The target is the protein GrpE from a Chloroflexota bacterium.

Target sequence: MSVVSESAPRPSPESPDDACGVDELQNQILRLQADLENLRRRSERRRQEAVAGARQELLSGLLPVLDNLERALQAAADPDDQLAVGVGMVRTQLLETLGRAGLEAVPAAGHFDPRLHEVVACLPSDEVDEGQIVAVVRTGYRADGVVLRPAQVQVAGPHQQGGT

Starting minibinder sequence: GDEDEDEDEDEAKEIAKEYAIALIDFVRFLQRFFKRIKKPPSDDDDDDDYYEDVLYELFKILAEILKIFLKQFKKFFEKIKKKKKKKS

Co-folded model of the target and the binder:
Amino acid sequence: MSVVSESAPRPSPESPDDACGVDELQNQILRLQADLENLRRRSERRRQEAVAGARQELLSGLLPVLDNLERALQAAADPDDQLAVGVGMVRTQLLETLGRAGLEAVPAAGHFDPRLHEVVACLPSDEVDEGQIVAVVRTGYRADGVVLRPAQVQVAGPHQQGGT
Amino acid sequence: GDEDEDEDEDEAKEIAKEYAIALIDFVRFLQRFFKRIKKPPSDDDDDDDYYEDVLYELFKILAEILKIFLKQFKKFFEKIKKKKKKKS
């Protein structure tokens, strides 16, 4: 029974239980620090997601304004008229501002792409191949790679004599 | 000729009408947009910080857009004043 006498009287200022208590508190501090860093990362990610979502909603809501400016330009018989030039400058500056927020016009040339375009008419055409875009009815837009709305396009359909 | 001036005036009125529609739609959008993003229901005070951050970032974009519209409106107003001086 060597256990009893050897361990009892060590008049040490600090017991092993005190040393274990300090290590436990240090481990709790490390865990709390990790938890706080994880919370900070989640909070920042949620903030970024909320800002991005609201920005996309803003950009989507402004697309009719861009459409109305395009209609004003189409009303000009002379595109060099001073009022038409002014409206064109507004549209260009607006697109630049929204572009800094991530807005891009969908490409509307070449072949129809169902990810980017919505067909509103198929027209016979002798000049371009079937499935190519012949006109843009409404400009499409995307933001940061997400399509906010497709472009509305007219595409070349089968030639009347050459098509079925 | 007088026919060319009448057609230019009618064209200018049509362009100005479409620009006014764009401005009205922008104002209507702003009214609806700020109603939607006005503080959402929340049971957590931490959501208030995200709400204010969202508003701040969006106000910067909207302020630039407003400046663009006001700048062009000033140009239209100044051109109208010059046109009236020439005709009077």
């Amino acid at each position: 029974m060597s256990v009893v006498s050897e361990s009892a009287p060590r008049p040490s200022p600090e017991s092993p239980d005190d040393a274990c208590g300090v290590d436990e508190l240090q481990n709790q501090i490390l865990r709390l620090q990790a938890d706080l860093e994880n919370l900070r990362r989640r909070s920042e990610r949620r903030r970024q997601e909320a800002v991005a979502g609201a920005r996309q909603e803003l950009l989507s809501g402004l697309l009719p304004v861009l459409d109305n400016l395009e209609r004003a330009l189409q009303a000009a018989a002379d595109p060099d008229d001073q009022l038409a030039v002014g409206v064109g400058m507004v549209r260009t500056q607006l697109l630049e501002t929204l572009g800094r927020a991530g807005l891009e016009a969908v490409p509307a040339a070449g072949h129809f792409d169902p990810r980017l375009h919505e067909v509103v008419a198929c027209l016979p055409s002798d000049e371009v191949d079937e499935g190519q875009i012949v006109a843009v009815v409404r400009t499409g837009y995307r933001a940061d790679g997400v399509v906010l709305r497709p472009a509305q396009v007219q595409v070349a359909g089968p030639h009347q004599q050459g098509g079925t | 000729g007088d026919e060319d001036e009448d057609e230019d005036e009618d064209e200018a009125k049509e362009i100005a009408k479409e620009y006014a529609i764009a401005l009205i739609d922008f104002v209507r959008f702003l009214q609806r947009f700020f109603k939607r993003i006005k503080k959402p229901p929340s049971d957590d005070d931490d959501d208030d910080d995200y709400y204010e951050d969202v508003l701040y970032e969006l106000f910067k974009i909207l302020a630039e857009i407003l400046k663009i519209f006001l700048k062009q409106f000033k140009k239209f107003f100044e051109k109208i004043k010059k046109k009236k001086k020439k005709k009077s």

All structures here, and all verdicts on whether an edit strengthens, weakens or maintains binding, are computed rather than measured.

## Candidate 1: positions 33 and 64

The binder edits are Phe33 to Tyr and Glu64 to Tyr. Phe33 rests on target Glu57 and Leu58, while Glu64 touches target Thr97 and forms a salt bridge with Arg100. Computed binding goes down, so the starting sequence remains the working design. No reliable complex emerges. Losing the charge pair or placing a hydroxyl beside a nonpolar surface could each be costly.

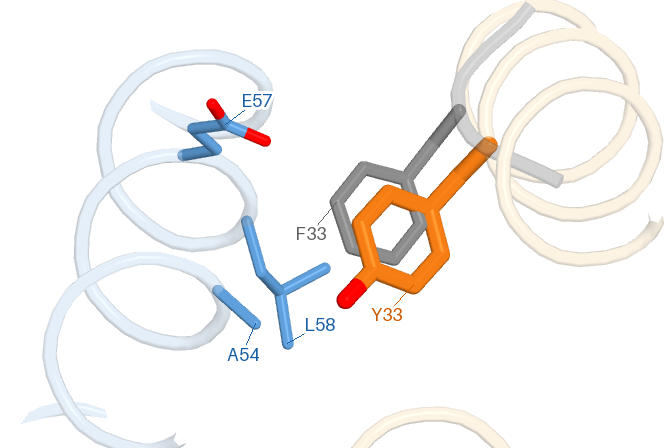
Binder Phe33 to Tyr near target Ala54, Glu57 and Leu58, with the old side chain gray, the new one orange and target residues blue. Each close-up shows one of several predicted models, with close polar atoms joined by dashes; the text follows the consensus of the predictions, so the two can differ.

## Candidate 2: positions 22 and 33

Ala22 to Glu comes with Phe33 to Val. Ala22 sits against target Asn68 and Leu69, and Phe33 against target Glu57 and Leu58. The pair lowers computed binding and is dropped. The binder's placement is uncertain, but glutamate may be too large and charged for the alanine's site, and valine may lack the ring's reach.

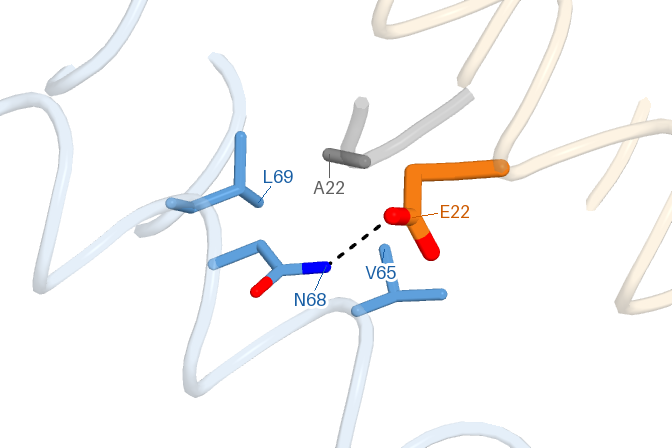
Binder Ala22 to Glu near target Val65, Asn68 and Leu69.

## Candidate 3: positions 29 and 53

This candidate combines Phe29 to His and Asp53 to Lys. Phe29 covers target Leu58, Gly61 and Leu62, and Asp53 touches target Arg47. Computed binding goes down, and neither edit stays. There is no dependable structure to inspect. Lysine might repel the arginine, or the more polar ring might suit the leucines less well in this design.

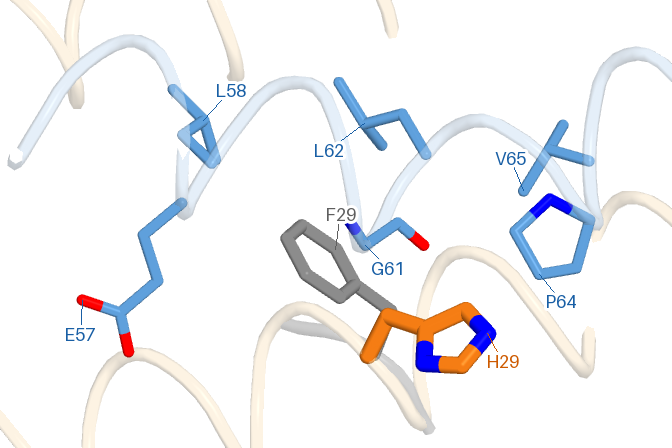
Binder Phe29 to His near target Leu58, Gly61, Leu62 and Val65.

## Candidate 4: positions 29 and 36

Phe29 to Asn replaces the ring over target Leu58, Gly61 and Leu62, and Arg36 to Leu replaces the salt-bridge partner of target Glu57. Computed binding falls, leaving the working design unchanged. The new contacts are uncertain, though reduced nonpolar coverage and the missing charge pair are both plausible causes.

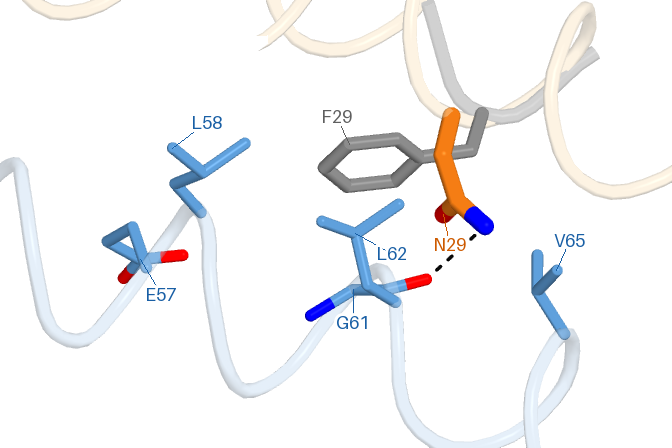
Binder Phe29 to Asn near target Glu57, Leu58, Gly61 and Leu62.

## Candidate 5: positions 15, 22 and 50

The edits are Ile15 to Ala, Ala22 to Gly and Tyr50 to Glu. Ile15 meets target Ala76 and Leu83, Ala22 meets target Asn68 and Leu69, and Tyr50 only grazes target Arg46 and Arg47. The set is discarded because computed binding goes down. The binder cannot be placed with confidence. Smaller side chains may leave gaps, and glycine tends to loosen a helix.

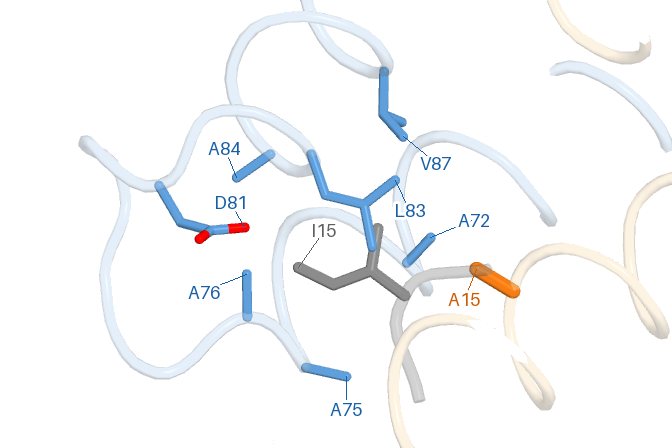
Binder Ile15 to Ala near target Ala72, Ala75, Ala76 and Leu83.

## Candidate 6: positions 18 and 65

Glu18 to His is paired with Ile65 to Leu. Glu18, on the binder's first helix, lies against target Arg71 and Ala72. Ile65, on the second, lies against target Leu94 and Leu98. Computed binding goes up, and both edits enter the working design.

His18 keeps the same partners, while Leu65 adds target Thr97. Elsewhere, binder Glu14, Ile21 and Phe69 pick up target Ala75, Asn68 and Val90, respectively, and binder Asp53 and Ile61 lose target Arg47 and Leu58. Leucine branches farther from the backbone than isoleucine and may fit this nonpolar patch better, but the gain cannot be assigned to either edit alone.

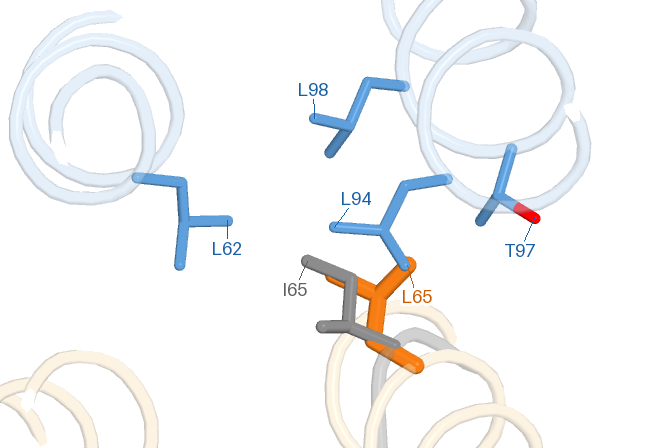
Binder Ile65 to Leu near target Leu62, Leu94, Thr97 and Leu98.

## Candidate 7: positions 29 and 53

Here Phe29 to Trp accompanies Asp53 to Glu. Phe29 still covers target Leu58, Gly61 and Leu62, whereas Asp53 now has no consistent partner. Computed binding drops, and the edits are set aside. No trustworthy arrangement is predicted. Tryptophan's bulk is the likelier cause, although it is not tested alone.

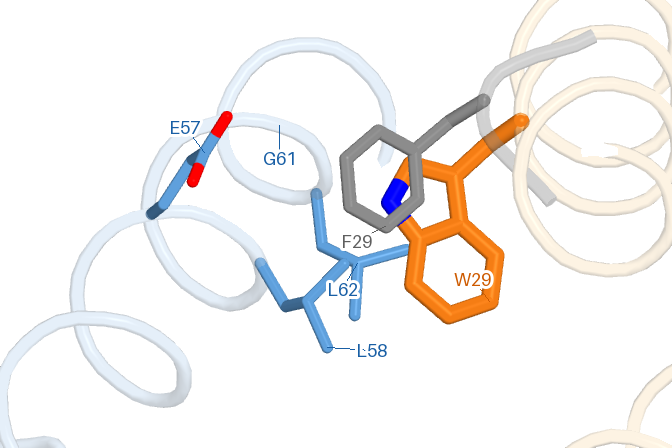
Binder Phe29 to Trp near target Glu57, Leu58, Gly61 and Leu62.

## Candidate 8: positions 46 and 80

Asp46 to Ser alters a loop residue with no lasting target contact, and Ile80 to Leu alters one that touches target Leu83. Computed binding holds about level, so the working design stays as it is.

Ser46 remains unengaged and Leu80 still meets target Leu83, which may explain the tie. Binder Tyr50 gains contact with target Ser43 and Arg46, and binder Val54 with target Ala50, while binder Phe69 and Lys79 lose target Val90 and Leu83.

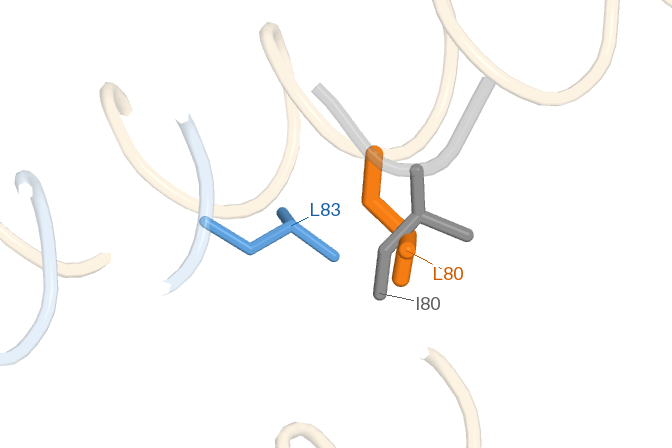
Binder Ile80 to Leu beside target Leu83.

## Candidate 9: positions 18 and 29

His18 to Glu restores the starting residue against target Arg71 and Ala72, and Phe29 to His changes the ring on target Leu58, Gly61 and Leu62. Computed binding goes down sharply, and neither edit is kept. With no reliable complex, one can only infer that altering two contact sites on the first helix together may unsettle it.

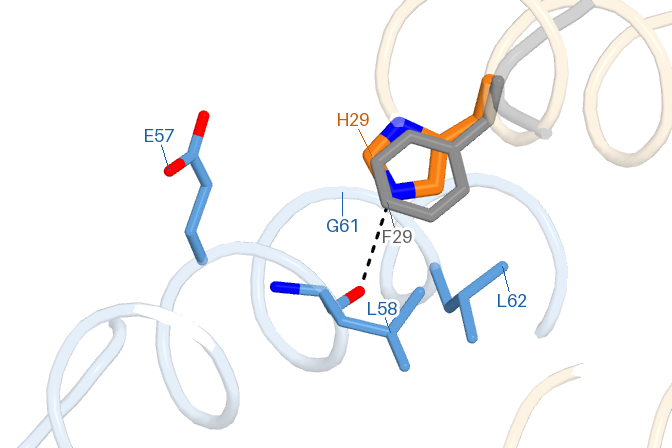
Binder Phe29 to His near target Glu57, Leu58, Gly61 and Leu62.

## Candidate 10: positions 11, 29 and 57

The binder edits are Glu11 to Tyr, Phe29 to Leu and Glu57 to Leu. Glu11 touches target Ala76 and hydrogen-bonds to the backbone of target Ala77. Phe29 covers target Leu58, Gly61 and Leu62, and binder Glu57 has no stable partner. Together they bring computed binding down and are dropped. The geometry is unresolved, but tyrosine may disrupt the hydrogen bond, and leucine may lie over the target's glycine less well than a flat ring.

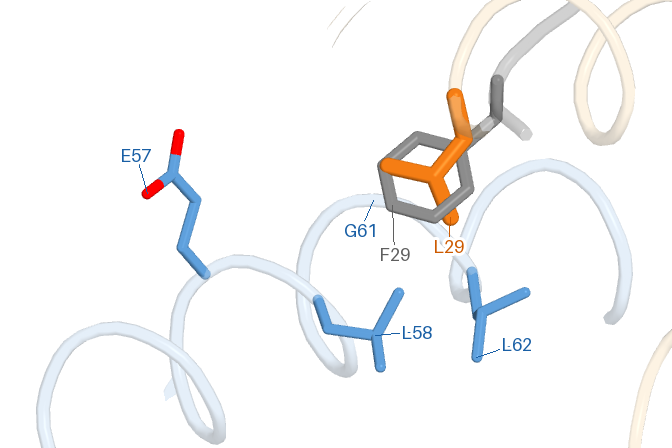
Binder Phe29 to Leu near target Glu57, Leu58, Gly61 and Leu62.

## Candidate 11: positions 18 and 22

His18 to Glu now comes with Ala22 to Gly. His18 contacts target Arg71 and Ala72, and Ala22 nestles among target Val65, Asn68 and Leu69. A large fall in computed binding rules the pair out. No dependable contacts can be read. Glycine removes a methyl group and adds flexibility, which may compound any cost of losing the histidine one turn away.

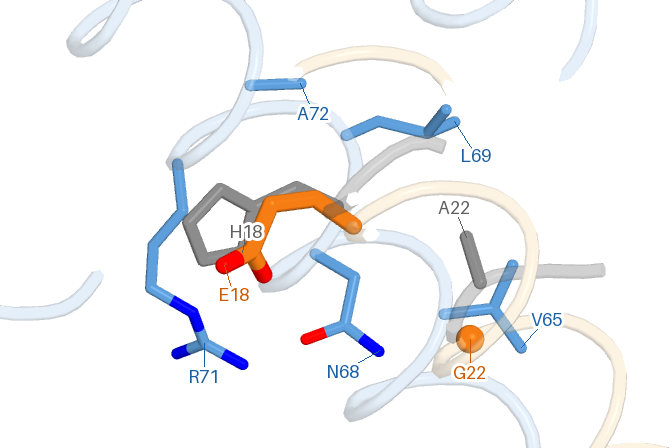
Binder His18 to Glu and Ala22 to Gly near target Val65, Asn68, Leu69, Arg71 and Ala72.

## Candidate 12: positions 65 and 69

The edits are Leu65 to Ile and Phe69 to Arg. Leu65 touches target Leu94, Thr97 and Leu98, and Phe69 sits among target Val65, Leu69, Val90 and Leu94. Computed binding goes far down, and the working design is retained. The complex is uncertain, but burying arginine's charge among nonpolar residues is a likely penalty. The return to isoleucine may contribute.

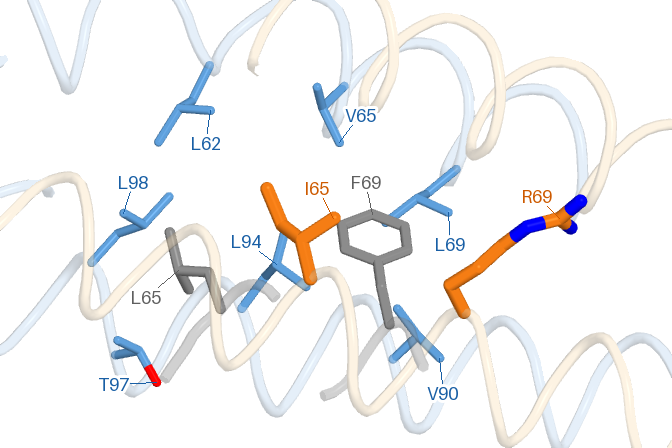
Binder Leu65 to Ile and Phe69 to Arg, overlaid on the earlier design's pose, near target Val65, Leu69, Val90, Leu94 and Leu98.

## Candidate 13: positions 18 and 33

His18 to Ala shortens the side chain against target Arg71 and Ala72, while Phe33 to Lys replaces the ring on target Leu58. Computed binding drops steeply, so both are discarded. The prediction gives no clear placement. Alanine probably covers less surface, and lysine's charge may be a poor match for the leucine.

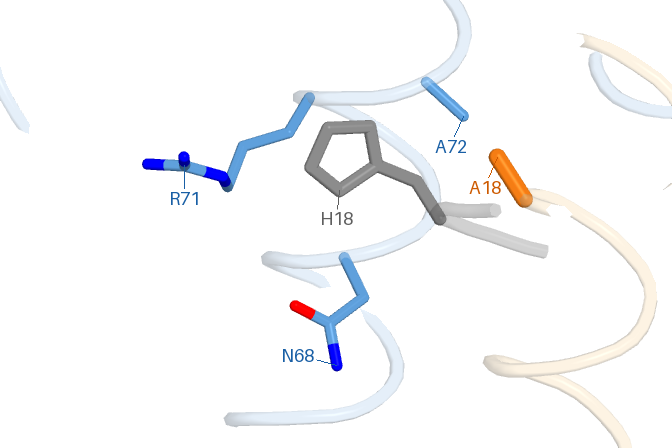
Binder His18 to Ala near target Asn68, Arg71 and Ala72.

## Candidate 14: position 54

The only edit is Val54 to Glu, at a second-helix position that touches target Val51. Computed binding goes up by a large margin, and this becomes the working design.

Glu54 forms a salt bridge with target Arg55. Binder Ile15, Tyr51 and Ile61 gain target Ala72, Ala54 and Thr97, respectively. Binder Asp25 loses its hydrogen bond to target Asn68, and binder Phe69 and Lys79 lose target Leu94 and Gln82. The gain belongs to this edit, plausibly because it sets a negative charge beside the arginine.

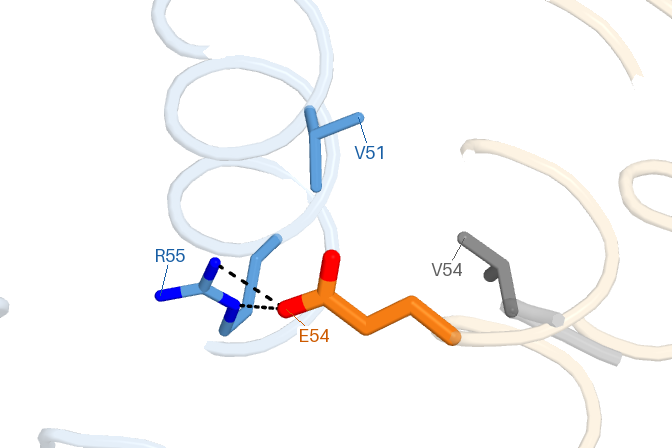
Binder Val54 to Glu near target Val51 and Arg55, with the old binder overlaid on the new pose.

## Candidate 15: positions 14, 26 and 40

This candidate carries Glu14 to Asp, Phe26 to Gly and Pro40 to Phe. Glu14 touches target Ala75, Phe26 rests on target Leu62 and Val65, and Pro40 has no regular partner. Computed binding rises, and all three join the working design.

Asp14 only brushes target Ala75, Gly26 only brushes target Val65, and Phe40 stays unengaged. The binder shifts, bringing its Tyr19, Leu30 and Phe33 onto target Leu83, Leu62 and Ala54, respectively. The Glu54 salt bridge disappears, as do the recent contacts of binder Ile15 and Tyr51. Removing the bulky ring may let the helix settle differently, and replacing proline may steady it, but these effects are not separated.

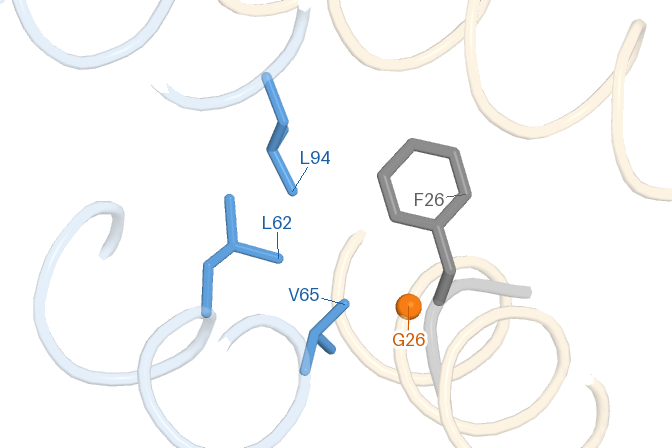
Binder Phe26 to Gly near target Leu62, Val65 and Leu94.

## Candidate 16: positions 29, 37 and 75

The edits are Phe29 to His, Ile37 to Phe and Lys75 to Ile. Phe29 covers target Leu58, Gly61 and Leu62, Ile37 grazes target Ala54, and Lys75 has no steady partner. Computed binding is essentially unchanged, and the edits are not adopted.

His29 keeps the ring's contacts and hydrogen-bonds to the backbone of target Glu57 and Leu58. Binder His18 gains a hydrogen bond to target Asn68, while Phe37 and Ile75 make no lasting contact. The new bonds may offset histidine's polarity, suggesting that its earlier results depend on the accompanying edits or the binder's placement.

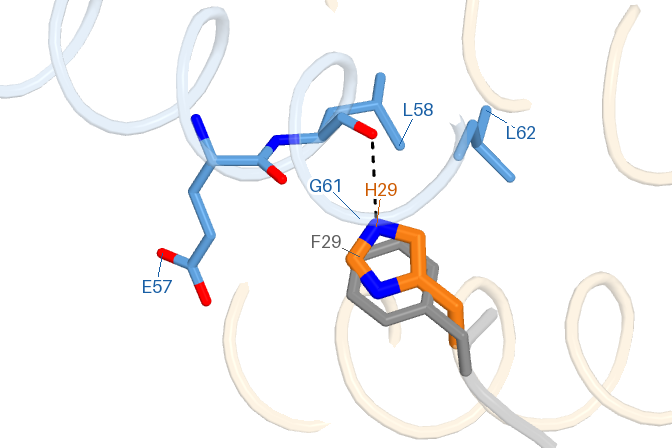
Binder Phe29 to His near target Glu57, Leu58, Gly61 and Leu62.

## What the predictions favor

The best design is candidate 15, with a confidently modelled interface and computed binding far above the start. It carries Glu14 to Asp, Glu18 to His, Phe26 to Gly, Pro40 to Phe, Val54 to Glu and Ile65 to Leu.

Final sequence: GDEDEDEDEDEAKDIAKHYAIALIDGVRFLQRFFKRIKKFPSDDDDDDDYYEDELYELFKILAELLKIFLKQFKKFFEKIKKKKKKKS

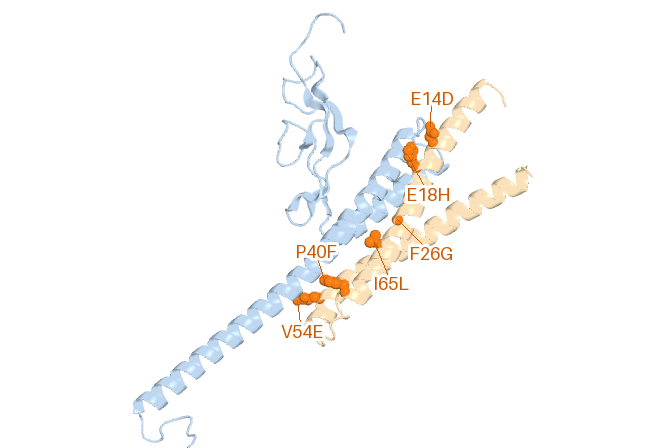
The final complex, with the target pale blue, the binder pale orange and side chains that differ from the start as orange spheres.

The predictions favor two helices presenting a mostly nonpolar face. On the first, binder Ile15 and Tyr19 meet target Leu83, small Ala22 fits against target Asn68 and Leu69, and the rings of Phe29 and Phe33 cover the area around target Leu58. On the second, Leu65 and Phe69 reach target Leu62, Val65, Leu94 and Leu98. Binder His18, beside target Arg71, also appears favored, though it is never edited alone.

Around this face, the models favor complementary polar groups: binder Glu11 at the backbone of target Ala77 and Asp78, binder Arg36 opposite target Glu57, and binder Glu64 opposite target Arg100. Glutamate at binder position 54 gives the only isolated gain, although its salt bridge is absent from the final model.

The predictions disfavor candidates that put charge at binder positions 22, 33 or 69, trim Ile15 or Ala22, or remove the Arg36 or Glu64 salt bridge, always as part of combined edits. At position 29, phenylalanine is the safest predicted choice: histidine is tolerated in one setting, while candidates with asparagine, leucine or tryptophan all lower computed binding.